The target was an ACT domain-containing protein from Bacillota, possibly a single domain of a longer chain. Its binding site lay across β-strands and neighboring loops, with a mixture of hydrophobic and charged side chains.

Target sequence: MFVNQIAVFLENSKGRLKECASVISNAGVDVVSMSIADTKDFGILRAITRDNAKAMKALKEAGFIVSSNDLIGALVEDRPGGLTEVLSTLDTAGIGIEYMYSFANIDAQNALILLKVDNEQLAIKVLKESGAKLVENKII

The binder was a nanobody, which began as: QVQLVESGGGLVQPGRSLRLSCAASGYKLSDELNAWYRQAPGKQRELVASIFVEDYTSYADSVKGRFTISRDNGKNTVYLQMNSLKPEDTAVYYCNVPELGYWGQGTQVTVSS

Structure prediction before any mutation:
């Protein structure tokens, strides 16, 4: 039901993102998705990898401040309307989406939707009741 | 739909303490980045403190050792404990969620004799 995401606090200096990416790569861990929220005061790297525990260990050993959080993982048919059905289910239940990722074609018939929401337990309940398949990090 | 409501400001004498609260609704504070900013009259808004993970915090040099940011996830609330207050700490204090761009309305802190 949850996919784990890494969050890395980056000082706003040149080269810190490259250094972070190199640490993950040198640990032999593939990055599935990466994004950065960069303000004048902060940088936050969010990443999904094929082995978050190994990546986090390497990053901590290199002196980075690292956390992780869970995202709801839902499989939807990779067709027009598949994502809209998930969004409509959450909206009808009054659940806010803080952010989301989608990955097309994780297999021949399905897309993966990753969701950070404001009410995780209700979101899981209503998605299951709608017939959505909820997944764990190992599918990525 | 996110609301951030600051409280706990007021008028205090130098050397005293205040505790600011920022209650969040429509947003779960969990292990996300949260920050306090302040704006003194005639000055630009400046970062005061931030909290990223349960024990990782950062502070402006001018408040280091005197201010403590903390978070209570059960109450969905961020705090700023302000000790040894100085007249230079006089400002409107704002709670902020940097990644989402949400700001509270601010709470006034005035430190004077």
């Amino acid at each position: 039901m949850f996919v784990n995401q890494i969050a890395v606090f980056l000082e706003n200096s040149k080269g810190r993102l490259k250094e972070c990416a190199s640490v993950i790569s040198n640990a032999g861990v593939d990055v599935v998705s990466m994004s950065i929220a960069d303000t004048k005061d902060f940088g936050i790297l969010r990443a999904i990898t094929r082995d978050n525990a190994k990546a986090m260990k390497a990053l901590k050993e290199a002196g980075f401040i690292v956390s992780s959080n869970d995202l709801i993982g839902a499989l939807v048919e990779d067709r027009p309307g598949g994502l809209t059905e998930v969004l409509s289910t959450l909206d009808t239940a009054g659940i806010g989406i803080e952010y989301m990722y989608s990955f097309a074609n994780i297999d021949a018939q399905n897309a993966l939707i990753l969701l950070k929401v404001d009410n995780e337990q209700l979101a899981i309940k209503v998605l299951k009741e709608s017939g959505a398949k909820l997944v764990e990090n190992k599918i990525i | 739909q996110v609301q951030l409501v600051e409280s706990g400001g007021g008028l205090v004498q130098p050397g005293r303490s205040l505790r600011l609260s920022c209650a969040a609704s429509g947003y779960k504070l969990s292990d996300e980045l949260n920050a306090w900013y302040r704006q003194a009259p005639g000055k630009q808004r400046e970062l005061v403190a931030s909290i990223f993970v349960e024990d990782y915090t950062s502070y402006a040099d001018s408040v280091k050792g005197r201010f403590t940011i903390s978070r209570d996830n059960g109450k969905n609330t961020v705090y700023l404990q302000m000790n040894s207050l100085k007249p230079e700490d006089t400002a409107v204090y704002y709670c902020n969620v940097p990644e989402l761009g949400y700001w509270g309305q601010g709470t006034q802190v005035t430190v004077s004799s």

Residues are numbered sequentially along each chain, not by an antibody scheme. All structures and changes in binding were predicted by computer, and none was measured in the lab. Each mutant was compared with the reference, meaning the best design up to that point, and every swap was made in the binder.

## Mutant 1: E99D

The binder with E99D was predicted to underperform the starting design, which remained the reference. In the binder's CDR3 loop, Glu99 had rested against target Ala37 and Ile44 and formed a salt bridge with target Arg46. Aspartate keeps the charge but is one methylene shorter, so reach may have mattered. The mutant could not be placed reliably on the target, leaving that explanation unconfirmed.

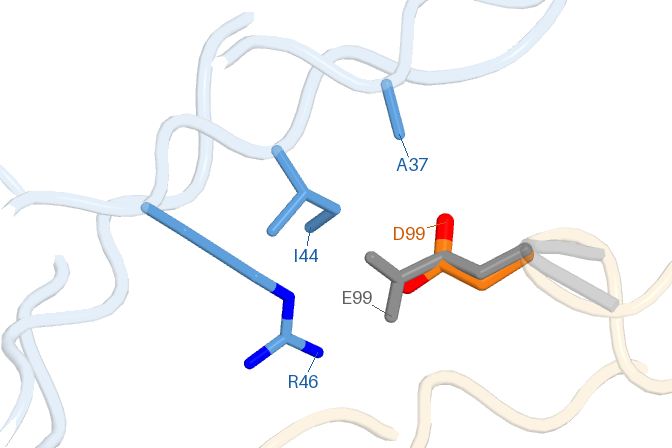
E99D is overlaid on the earlier pose near target Ala37, Ile44 and Arg46, with the old side chain gray, the new one orange and target residues blue. Throughout, dashed lines are the polar contacts of just the one model drawn; only those that persist from model to model count as bonds in the text.

## Mutant 2: P98I and E99Y

The P98I/E99Y mutant was expected to bind far less avidly than the reference and was dropped. Binder Pro98 had lain against target Phe42, and no trustworthy pose emerged after the swaps. Removing both a loop-stiffening proline and the acid paired with target Arg46 plausibly disrupted CDR3, although their effects could not be separated.

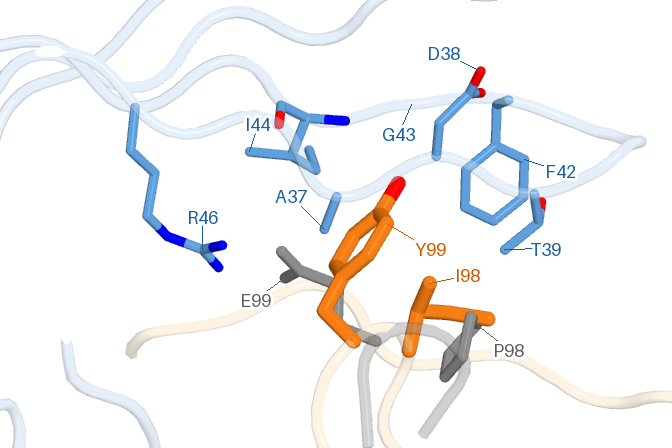
P98I and E99Y are shown with target residues including Ala37, Phe42, Ile44 and Arg46.

## Mutant 3: Y27K and Y56I

Swapping in Y27K and Y56I left a weaker predicted binder, and neither was kept. Binder Tyr27 in CDR1 had contacted target Glu98, while Tyr56 in CDR2 had covered target Phe9 and Ile65. Lysine might in principle pair with the glutamate, but the mutant's placement was uncertain. Losing either broad aromatic surface could have been responsible.

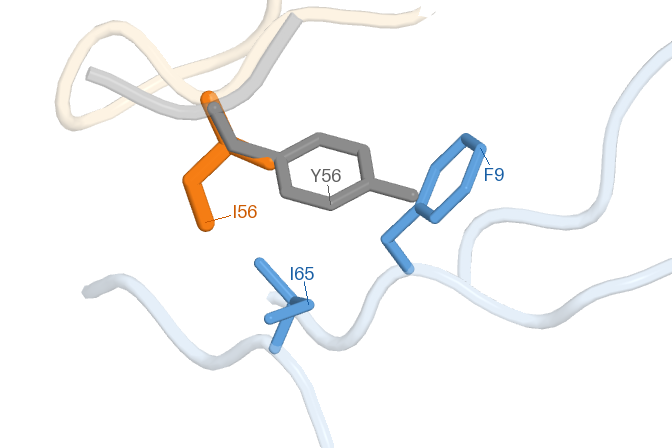
Y56I is overlaid on the earlier pose beside target Phe9 and Ile65.

## Mutant 4: K28T

Calculations indicated that K28T favored complex formation, and this mutant became the reference. Binder Lys28 in CDR1 had only grazed target Glu98, despite their opposite charges. Thr28 hydrogen-bonded to that glutamate through both backbone and side chain. A short hydroxyl-bearing residue apparently suited the spot better than a long, flexible cation, even though binder Phe52 lost contact with target Ala7.

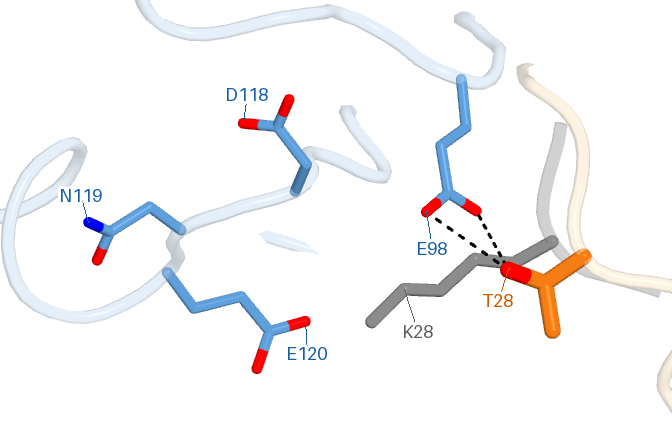
K28T is shown with target Glu98, Asp118, Asn119 and Glu120.

## Mutant 5: E32H and Y56E

Against the reference, E32H with Y56E came out worse in the prediction and was discarded. Binder Glu32 in CDR1 had formed a salt bridge with target Arg46, whereas His32 found no lasting partner. Binder Tyr56 had covered target Phe9 and Ile65 and hydrogen-bonded to target Glu11. Glu56 instead paired with target Lys60 in a different overall pose, suggesting that a carboxylate was a poor substitute on that hydrophobic patch.

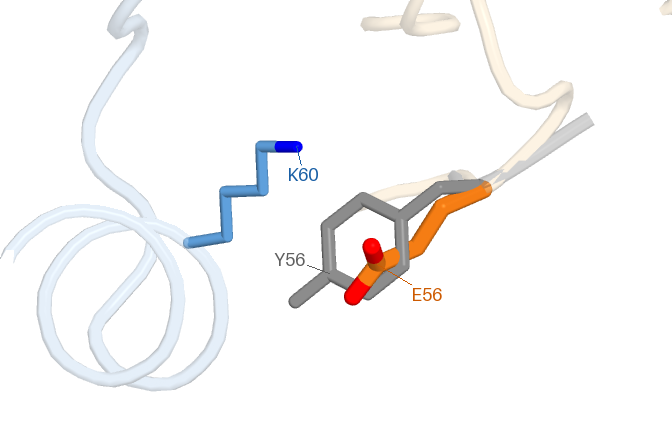
Y56E is shown near target Lys60, with the old binder overlaid on the new pose.

## Mutant 6: Y27L and E32V

The binder with Y27L and E32V was predicted to outbind the reference and replaced it. Binder Tyr27 by then lay against target Tyr99, and leucine preserved that contact. Binder Val32 gave up the salt bridge and scarcely reached target Arg46, while binder Tyr56 lost its hydrogen bond to target Glu11.

However, binder Asp31 gained a backbone hydrogen bond to target Arg46 and a hydrogen bond to target Tyr99. These gains may have outweighed both the losses and its new proximity to the like-charged target Glu98.

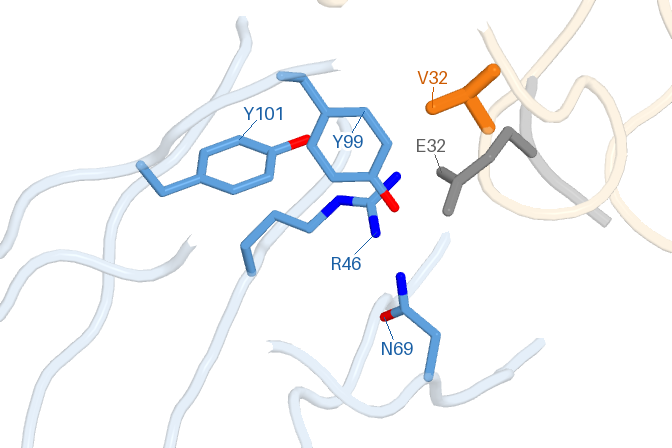
E32V is shown with target Arg46, Asn69, Tyr99 and Tyr101.

## Mutant 7: L100Y

The L100Y mutant was expected to bind about as well as the reference and was not adopted. Like the leucine before it, Tyr100 in CDR3 leaned on target Tyr99, and its hydroxyl added a hydrogen bond to target Tyr101. Meanwhile, binder Asp31 lost its contacts with target Tyr99, so gain and loss may have canceled.

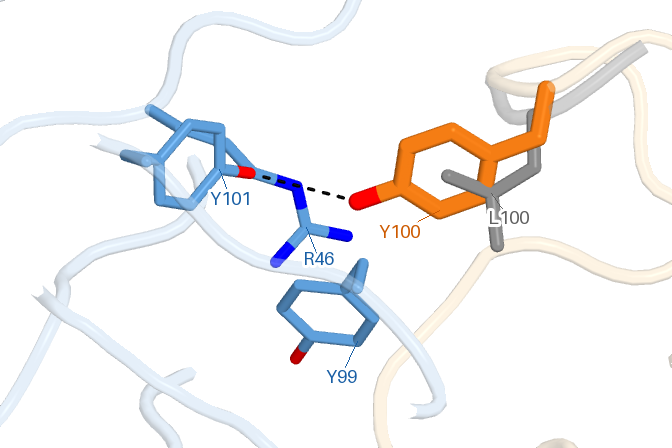
L100Y is shown with target Arg46, Tyr99 and Tyr101.

## Mutant 8: T28I

Swapping in T28I weakened predicted binding, so binder Thr28 stayed. Isoleucine lost the hydrogen bonds to target Glu98 and only brushed that residue and target Lys116. Threonine and isoleucine are both β-branched, which suggested that the hydroxyl and smaller size mattered more than branching.

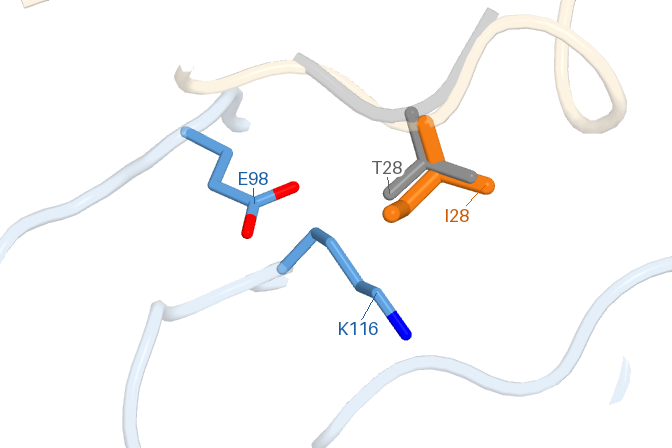
T28I is shown with target Glu98 and Lys116.

## Mutant 9: V53G and Y56H

Calculations indicated that V53G with Y56H favored complex formation, and both CDR2 swaps were carried forward. Binder His56 kept a flat ring against target Phe9 and Ile65. Binder Gly53 largely surrendered valine's contact with target Ser67, which binder Phe52 picked up. Removing the valine may have let the phenylalanine settle closer, although neither swap was tested alone.

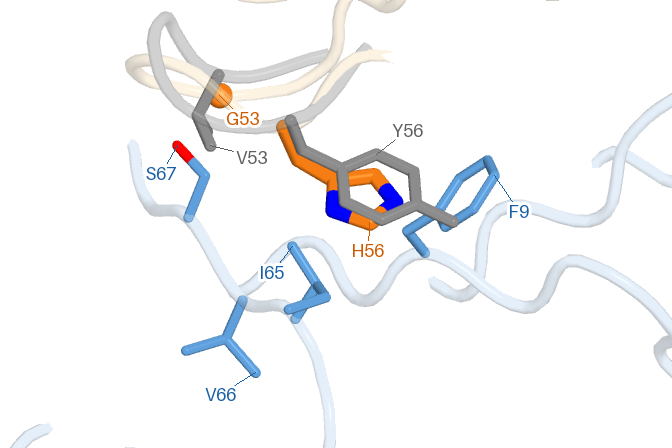
V53G and Y56H are shown with target Phe9, Ile65, Val66 and Ser67.

## Mutant 10: G26H and L27Y

Set against the reference, G26H with L27Y gave better computed binding and became the new reference. In CDR1, His26 skimmed target Glu98 just as glycine had, and the restored Tyr27 met target Tyr99 just as leucine had. The contacts did not explain the improvement.

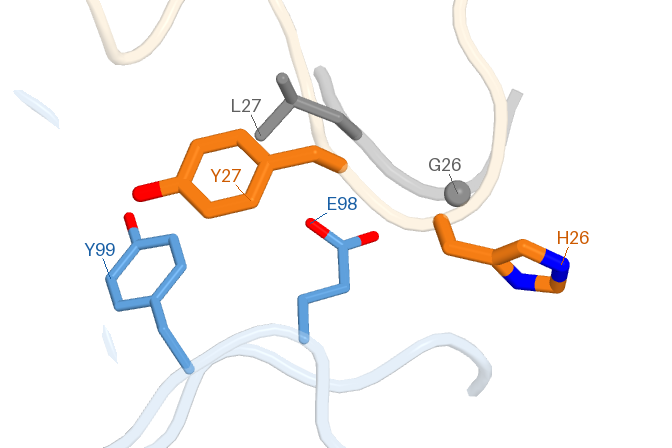
G26H and L27Y are shown with target Glu98 and Tyr99.

## Mutant 11: L33V and G53S

The binder with L33V and G53S was predicted to fall far short of the reference and was dropped. Leu33 in CDR1 had nestled among target Phe9, Phe42 and Ile44, but the shorter valine no longer reached Phe9. Binder Ser53 lost glycine's faint contact with target Ser67. Binder Ala35, Leu47 and Ser50 also came away from target Phe42, suggesting that the swaps together loosened the wider hydrophobic interface.

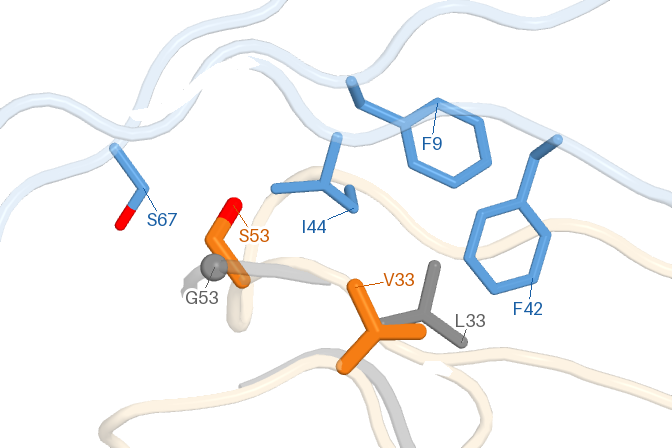
L33V and G53S are shown with target Phe9, Phe42, Ile44 and Ser67.

## Mutant 12: F52Q and P98A

The F52Q/P98A mutant was expected to bind far less avidly, leaving the reference unchanged. Binder Phe52 had spread across target Ala7, Val8, Phe9, Ile44, Ile65, Val66 and Ser67, while binder Pro98 had touched target Phe42. No dependable pose was found for the mutant. Polar glutamine probably could not replace the ring on this largely nonpolar surface, and alanine may also have loosened CDR3.

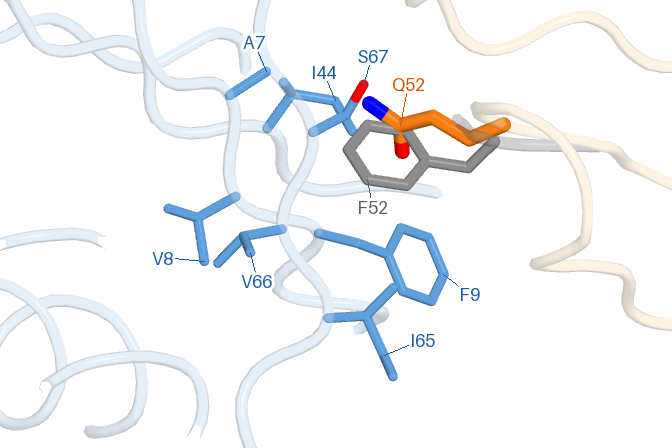
F52Q is overlaid on the earlier pose among target residues including Phe9, Ile44, Ile65 and Ser67.

## Mutant 13: Y27F and D31N

Swapping in Y27F and D31N gave a weaker predicted binder, which was not kept. Binder Phe27 retained contact with target Tyr99 and added target Glu98, and binder Leu100 also gained contact with that tyrosine. Binder Asn31 preserved aspartate's hydrogen bonds but lost its packing against target Tyr99 and its salt bridge to target Lys116. The missing charge was a plausible cause, though Y27F could have contributed.

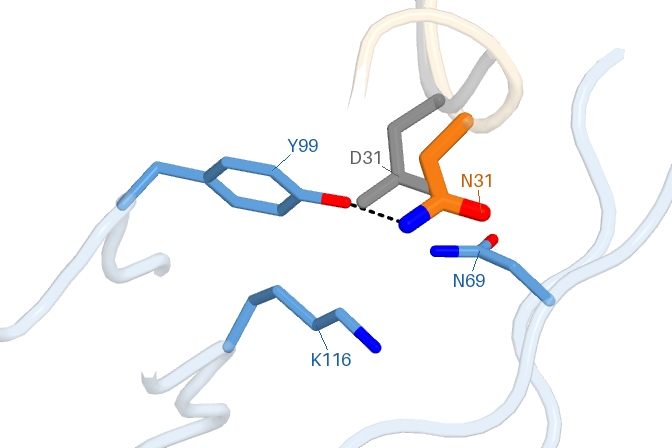
D31N is shown with target Asn69, Tyr99 and Lys116.

## Mutant 14: D31E

Calculations indicated that D31E disfavored complex formation, so binder Asp31 stayed. Glutamate retained the hydrogen bonds to target Arg46 and Tyr99 and the salt bridge to target Lys116. However, the longer side chain no longer packed against Tyr99 and brought its charge near target Glu98. Repulsion or poorer fit may have outweighed a new contact between binder Tyr27 and that glutamate.

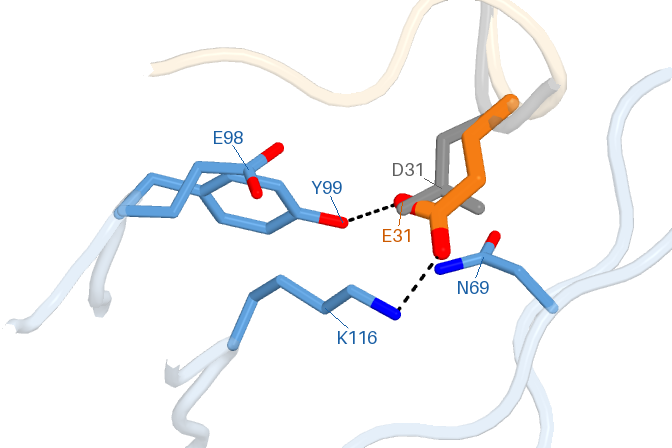
D31E is shown with target Asn69, Glu98, Tyr99 and Lys116.

## Mutant 15: D31L and F52S

Compared with the reference, D31L with F52S fared far worse in the prediction and was discarded. The mutant had no convincing placement, so any explanation rested on the earlier contacts. Leucine could not reproduce binder Asp31's polar bonds to target Tyr99 and Lys116, and serine was presumably too small and polar to cover the surface beneath binder Phe52.

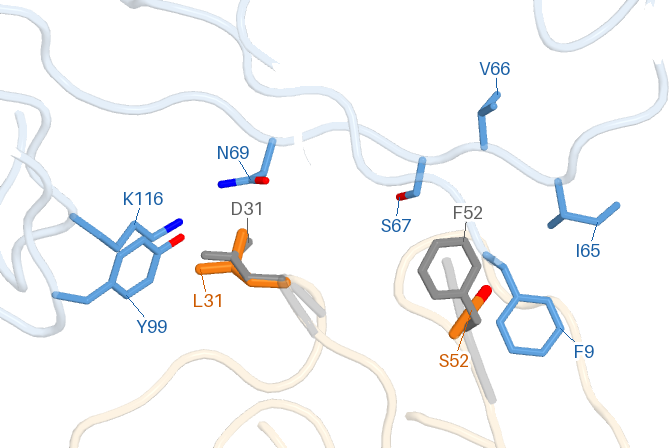
D31L and F52S are overlaid on the earlier pose near target residues including Phe9, Ile65, Tyr99 and Lys116.

## Mutant 16: T28R and L33E

The binder with T28R and L33E was predicted to underperform the reference by a wide margin and was set aside. Its position on the target was unresolved. Arginine replaced the threonine that had hydrogen-bonded to target Glu98, while glutamate would have put a charge among target Phe9, Phe42 and Ile44. Burying an unpaired charge is costly, but either swap could have done harm.

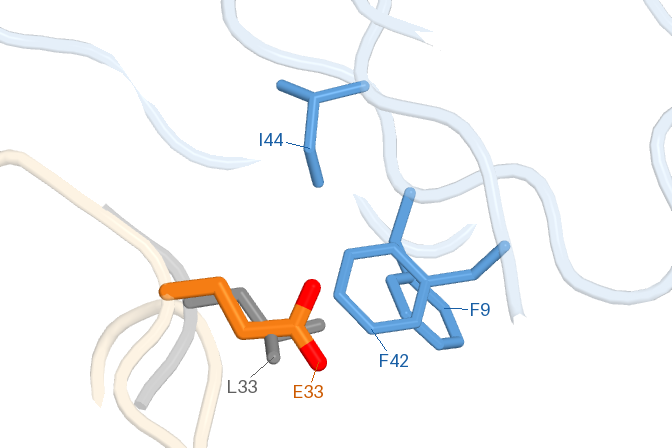
L33E is shown with target Phe9, Phe42 and Ile44.

## The final design and the target's preferences

Mutant 10 was the best design overall, with far better predicted binding than the start and a confidently modeled interface. It carried G26H, K28T, E32V, V53G and Y56H, with binder position 27 back at tyrosine.

Final sequence: QVQLVESGGGLVQPGRSLRLSCAASHYTLSDVLNAWYRQAPGKQRELVASIFGEDHTSYADSVKGRFTISRDNGKNTVYLQMNSLKPEDTAVYYCNVPELGYWGQGTQVTVSS

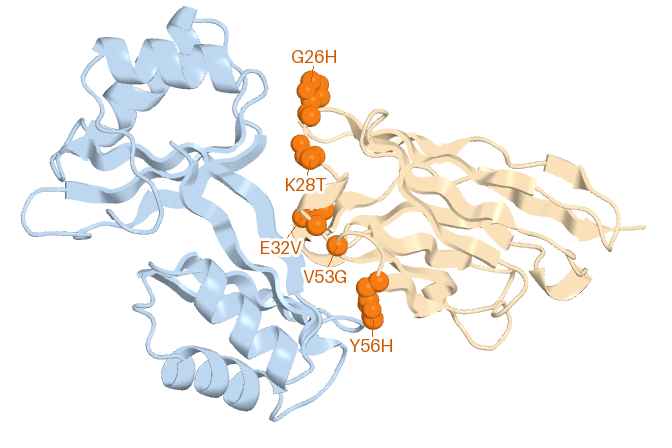
The final complex is shown with the target pale blue, the binder pale orange and side chains that differ from the start as orange spheres.

The predictions favored a hydrophobic center, with binder Leu33 and Phe52 covering target Phe9 and Ile44, and a ring at binder position 56 against target Phe9 and Ile65. Binder Ala35, Leu47, Ser50 and Pro98 surrounded target Phe42, and binder Tyr37 hydrogen-bonded to target Asp41, though none of these was tested alone.

Around that center, they favored polar side chains of particular lengths: binder Thr28 for target Glu98, binder Asp31 for target Tyr99 and Lys116, and binder Glu99 for target Arg46. Binder position 27 accepted tyrosine or leucine against target Tyr99, position 32 did not need a salt bridge, and glycine was accommodated at 53.

The predictions argued against shortening the binder's acid at 99, lengthening the one at 31, or replacing Thr28 with a bulkier nonpolar residue. Less directly, the paired swaps warned against neutralizing binder Asp31, shrinking or charging Leu33, and trading Phe52 for a polar side chain.